# Side-chain substitutions in a minibinder for a bacterial protein tyrosine phosphatase

The target was a bacterial protein tyrosine phosphatase.

Target sequence: MITNHSQVLFLCTGNYYRSRFAEYLFNHHAPEYELPWRAFSRGLAIELLKDDAGPISPHTRHGLALREIPIEPIRAPIALTEQDLTTARHIVALKQTEHKPLLHSRFPDWVERVEYWQVDDIEDAHPSEALPQIETAVLALLRRLGNV

Starting binder: QKPLTLRGAKILVNIAEIFKPGGAEVFKNPSLARLFFRRVGEYIRGEGRLYGILKEAYEAYKAKDYERLERIISRLYEELKAYYEREKARLAQ

Structure prediction before any mutation:
Amino acid sequence: MITNHSQVLFLCTGNYYRSRFAEYLFNHHAPEYELPWRAFSRGLAIELLKDDAGPISPHTRHGLALREIPIEPIRAPIALTEQDLTTARHIVALKQTEHKPLLHSRFPDWVERVEYWQVDDIEDAHPSEALPQIETAVLALLRRLGNV
Amino acid sequence: QKPLTLRGAKILVNIAEIFKPGGAEVFKNPSLARLFFRRVGEYIRGEGRLYGILKEAYEAYKAKDYERLERIISRLYEELKAYYEREKARLAQ
């Protein structure tokens, strides 16, 4: 079966915490909105992750579990490629001040084709604040994509 | 203390490549700069010459001398790439 979904690409630095939460949250809710959209996610600099980081942030696991959103099968962070950018119909970077410089460094022709959010990383905001910000923004995005 | 492994060297080459082009933009973000110096420093602590170059980069960063920093990061990249290729060749013997 060929699935004809338009794809949203969520970006963060490591594809370990924020963009993974956004991806799973979007995909959980998109069928409920009957949308022909699905999300995937990538990291702008996954090399900055510690070697023993594991495949997904414990904060993301916990936040999704609280929302009863499954995360199986579990996968490791995936680095962003230009093919990913061309595949996506819509591209979101979760923190402009962090992700725009990285995108400019790696994929300068795409910098102006990205929607930038301002969701802080763990050092700037506790997950109890950051994850609801992502949730609010993802739900708003779903509503925007559903308003045709 | 730990010698730089082939995998560690490849990771560092990739990090330096990200921070090398237009390096001032990424280094002007304090969080990215901190991650760079922490991550690279963790790997090359036992590599005296490479660690020396990293210290020069940190001094330029603290001085906000981004033109000098960019030149030093480019040099670090070339040194890491050379190290990686030598270790790769040596281990293939």

All structures and effects on binding described here were computed, not measured in experiments.

## Step 1. Position 32

The first substitution was L to F at position 32, in the binder's third helix, where leucine rested against target E98 and L102. With phenylalanine engineered in, the target was predicted to find the binder a far looser partner.

No reliable bound arrangement emerged, so the contacts could not be compared. The rigid ring may have been too bulky for the site. The starting design remained the baseline.

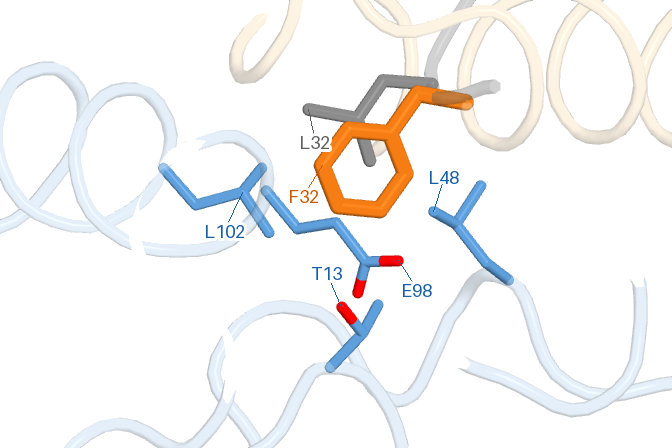
L to F at position 32, with the old side chain in gray, the new one in orange, and target T13, L48, E98 and L102 in blue. These views use one predicted model apiece and draw its polar contacts as dashes; only those that persist from model to model count as bonds in the text.

## Step 2. Positions 25 and 35

This step combined E to T at position 25, in helix 2, with L to K at position 35, in helix 3. The glutamate had grazed target P101, and the leucine had lain against target L48. The computed verdict was a probable gain in affinity, and both substitutions entered the baseline.

T25 settled against P101, although binder V26 lost contact with target L102. K35 kept the L48 contact and formed salt bridges with target D121 and E123. Lysine can serve both roles because its charge ends a long hydrocarbon stem, but neither substitution could be credited alone.

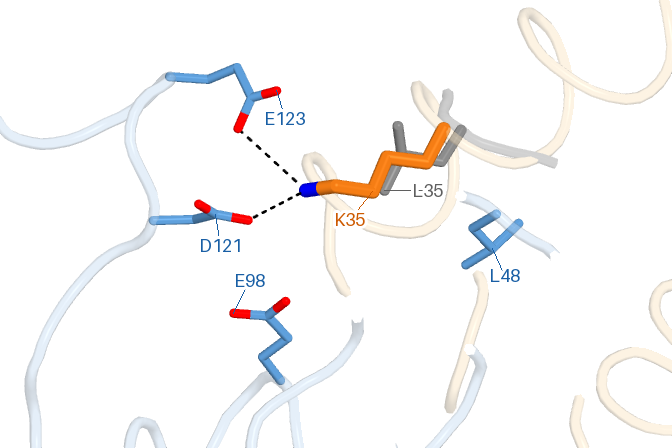
L to K at position 35, with target L48, E98, D121 and E123.

## Step 3. Position 39

R to M at position 39, in helix 3, replaced an arginine that hydrogen-bonded to the backbone of target E47 and L49, lay against L48 and K50, and formed a salt bridge with D51. Judged against the baseline, the predicted effect was a reduction in binding, and arginine stayed.

Methionine touched target L48, L49 and K50 but made none of the polar interactions, and binder Y43 lost its hydrogen bond to D51. Nonpolar contact alone apparently could not compensate.

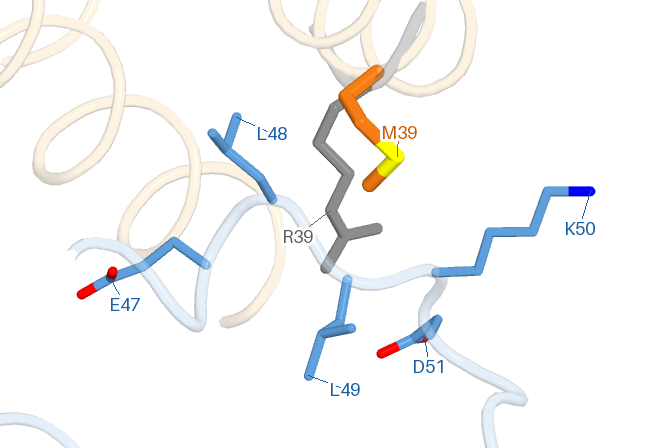
R to M at position 39, with target residues E47 through D51.

## Step 4. Position 32

L to F at position 32 was repeated on the current baseline, where leucine still met target E98 and L102. The model estimated that it greatly diminished binding, and it was not kept.

Again the binder could not be placed with confidence, suggesting that the changes at positions 25 and 35 had made no room for the ring.

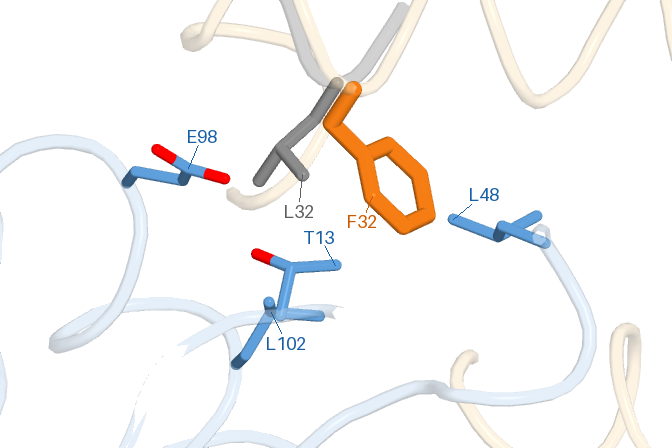
L to F at position 32, with target T13, L48, E98 and L102.

## Step 5. Positions 17, 32 and 39

Three substitutions came together: E to D at position 17, L to M at position 32, and R to K at position 39. E17, in helix 1, had brushed target S105, L32 had met E98 and L102, and R39 had engaged the stretch from E47 to D51. With all three installed, the binder was expected to be inferior, and the baseline stood.

D17 remained marginal, while M32 added contact with target T13. K39 kept the backbone hydrogen bonds and salt bridge but lost the packing against L48 and K50. Despite some new contacts elsewhere, binder R7 lost its salt bridge to D51, and N29 its hydrogen bond to target T97. These losses may have outweighed the gains, though no single substitution could be blamed.

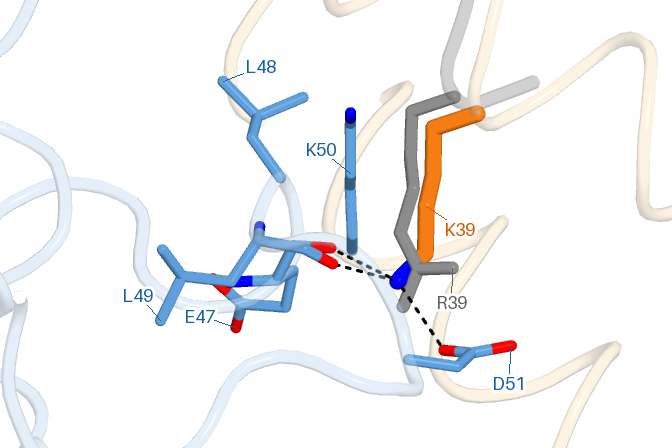
R to K at position 39, with target residues E47 through D51.

## Step 6. Positions 11 and 19

Helix 1 received I to N at position 11 and F to I at position 19. I11 had lightly touched target E47 and D51, while F19 had rested on L48. Given this pair, the target was predicted to hold the binder far more loosely, and neither was kept.

N11 only grazed E47, I19 left L48 and merely brushed target S105, and binder R7 lost its salt bridge to D51. Removing the aromatic cover from L48 was a plausible cause, but was not tested alone.

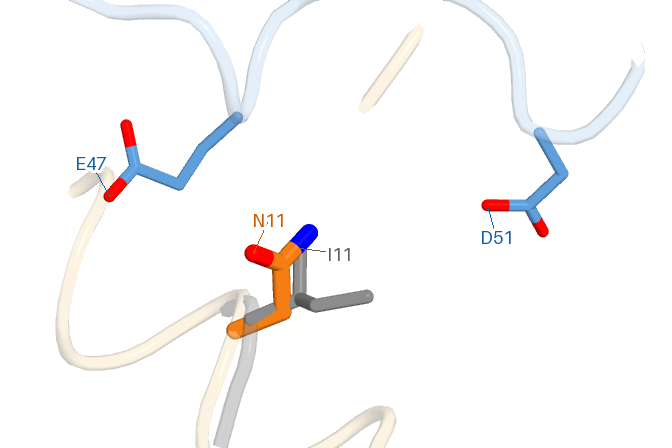
I to N at position 11, with target E47 and D51.

## Step 7. Position 36

F to M at position 36 altered a helix 3 residue in only glancing contact with target L48. The computed reading was a probable loss in affinity, so phenylalanine stayed.

Methionine touched L48 just as lightly, leaving the result unexplained by the contacts. The ring may have supported the binder's own fold.

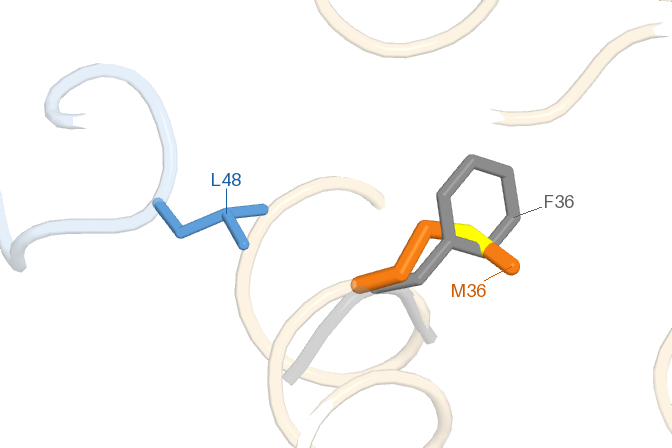
F to M at position 36, with target L48.

## Step 8. Position 35

K to G at position 35 removed the side chain that lay against target L48 and paired with D121 and E123. Relative to the baseline, the modelled effect was about neutral, and lysine was retained.

Glycine scarcely reached L48, but binder R38 gained a hydrogen bond to that residue's backbone. This may have compensated, or the salt bridges may have been worth little, as is common for charges exposed to water.

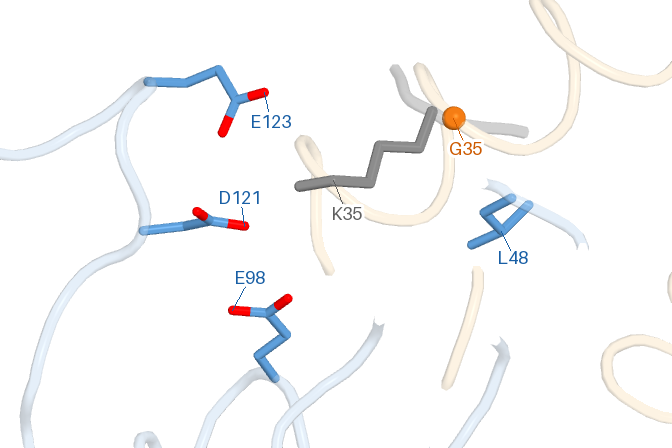
K to G at position 35, with target L48, E98, D121 and E123.

## Step 9. Positions 19 and 34

F to S at position 19 was paired with R to E at position 34, in helix 3. The phenylalanine had covered target L48, and the arginine had skimmed E123 and D124. The model estimated that binding fell sharply, and the baseline was unchanged.

Neither new residue held a steady target contact, and binder K35 slipped off L48. Lost hydrophobic packing, a negative charge near an acidic loop, or both could have been responsible.

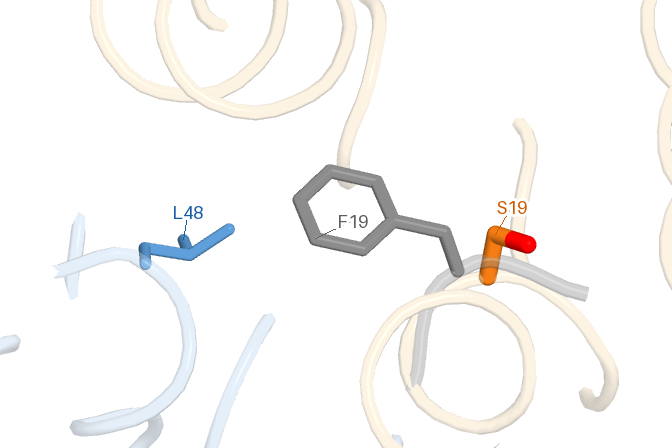
F to S at position 19, with target L48.

## Step 10. Positions 14 and 38

N to M at position 14, in helix 1, accompanied R to Y at position 38, in helix 3. The asparagine had lain against target E47, and the arginine had just reached E123. Carrying both, the binder was predicted to be much inferior, and neither went forward.

M14 still met E47, and Y38 leaned on target K50, so the contacts offered no clear explanation. Less polar side chains may have suited these charged surroundings poorly.

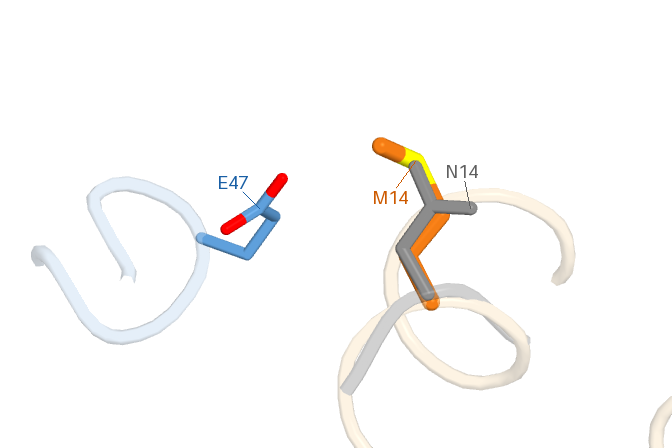
N to M at position 14, with target E47.

## Step 11. Position 21

P to N at position 21 changed a residue near the end of helix 1 that had no persistent target contact. With asparagine built in, the target was predicted to find a tighter partner, and this variant became the baseline.

N21 rested against target S105, and the backbone of neighboring G22 gained a hydrogen bond to the same serine. Proline restricts backbone geometry, so its removal probably let this segment adjust to the target.

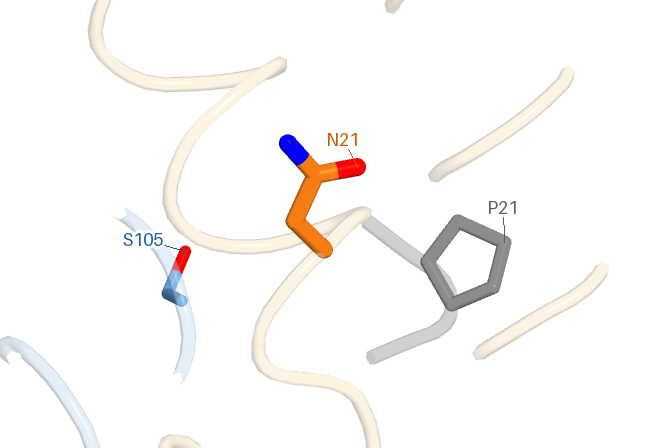
P to N at position 21 beside target S105, with the old binder superimposed on the new pose.

## Step 12. Position 39

R to L at position 39 replaced the arginine that bonded to the backbone of target E47 and L49, lay along L48 to K50, and paired with D51. Against the baseline, the computed effect was a large reduction in binding, and arginine was kept.

Leucine touched only L48. Binder N14 also lost a hydrogen bond to E47, and K35 its contact with L48. Like methionine, leucine lacked charge and side-chain hydrogen-bond donors, and its shorter reach probably added to the cost.

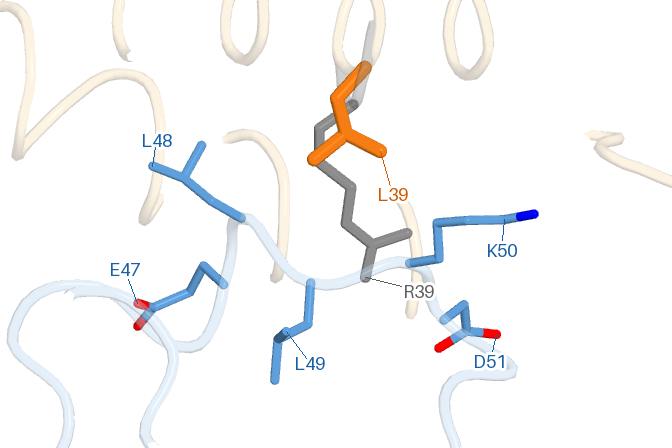
R to L at position 39, with target residues E47 through D51.

## Step 13. Positions 26 and 43

V to Y at position 26, in helix 2, was combined with Y to K at position 43, in helix 3. V26 had contacted target P101, and Y43 had hydrogen-bonded to D51. By the model's estimate, binding was greatly diminished, and both were set aside.

Y26 reached target P101 and L102 and hydrogen-bonded to S105, while K43 formed a salt bridge with D51. Binder K35 and R38 also gained contacts. Helix 1, however, lost the links from R7 to target D51, N14 to E47, and I18 to A45. The local gains may have come at the expense of that helix's fit.

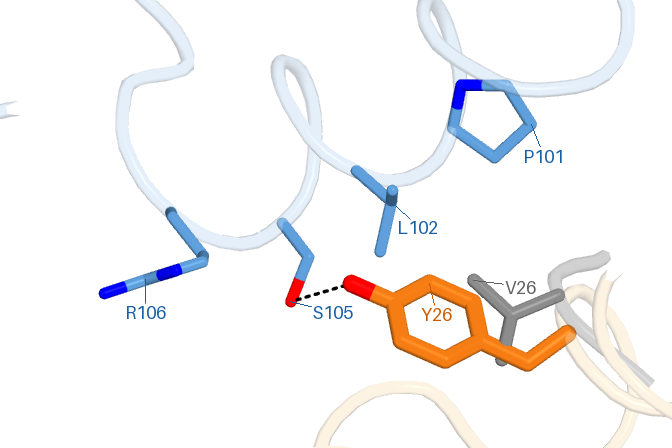
V to Y at position 26, with target P101, L102, S105 and R106.

## Step 14. Positions 25, 29 and 43

This step combined T to E at position 25, N to S at position 29, and Y to L at position 43. T25 had rested on target P101, the loop residue N29 had hydrogen-bonded to the backbone of T97, and Y43 had bonded to D51. With these installed, the binder was expected to be superior, and all three joined the baseline.

E25 kept the P101 contact, but S29 and L43 gave up their predecessors' hydrogen bonds, and binder N14 lost its bond to target E47. Binder R38 gained a salt bridge with target E123, while E42 came near the like-charged D51. These contacts did not readily explain the gain.

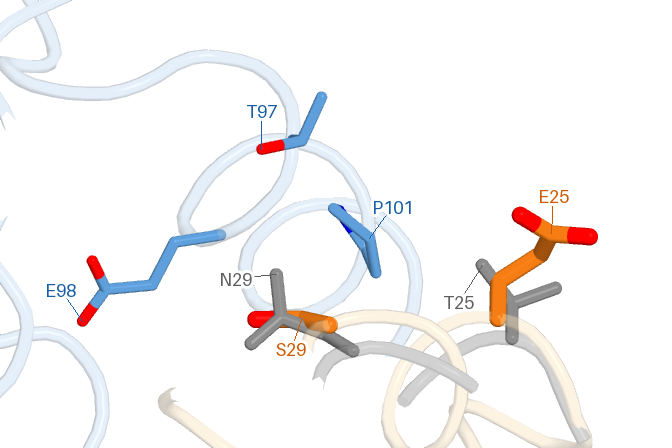
N to S at position 29 and T to E at position 25, with target T97, E98 and P101.

## Step 15. Position 25

E to F at position 25 replaced the glutamate lying against target P101. The target was predicted to find this binder an essentially unchanged partner, and glutamate stayed.

The ring only grazed P101, suggesting that this position depended little on close packing.

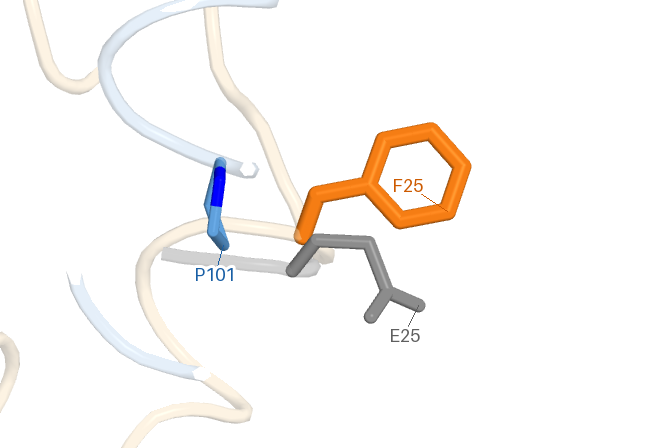
E to F at position 25, with target P101.

## The resulting design

The best design came from step 14 and was predicted to bind far better than the start, with a confidently modelled interface. It differed from the start in carrying N21, S29, K35 and L43.

Final sequence: QKPLTLRGAKILVNIAEIFKNGGAEVFKSPSLARKFFRRVGELIRGEGRLYGILKEAYEAYKAKDYERLERIISRLYEELKAYYEREKARLAQ

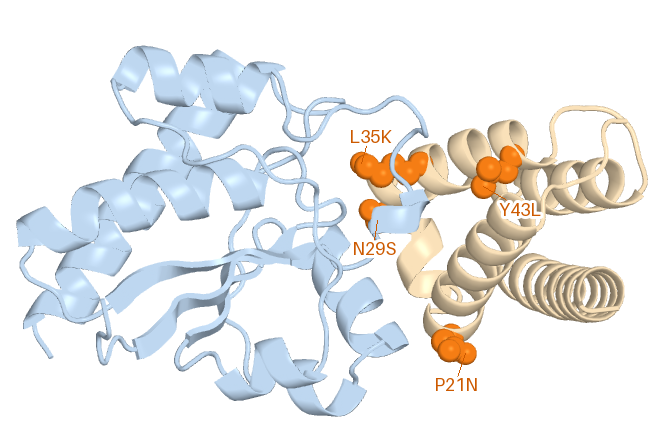
The final complex, with the target in pale blue, the binder in pale orange, and side chains that differ from the start as orange spheres.

## What the target asked of a binder

The predictions favored a mixed polar and hydrophobic grip on the target's E47 to D51 segment. Arginine suited binder position 39, supplying backbone hydrogen bonds, packing and a salt bridge together. Hydrophobic I15 and F19 covered target L48, and R7 paired with D51, although none of these three was tested alone. Phenylalanine was preferred to methionine at position 36 despite little direct contact.

Along the target's T97 to R106 surface, the predictions favored leucine at binder position 32 and asparagine over proline at 21. Basic residues at 34, 35 and 38 complemented target D121, E123 and D124, although position 35 tolerated glycine. Position 25 was also permissive.

The clearest things to avoid were phenylalanine at 32 and nonpolar replacements at 39. Combinations that removed F19, or paired M14 with Y38 or Y26 with K43, were also strongly disfavored, even where they added contacts.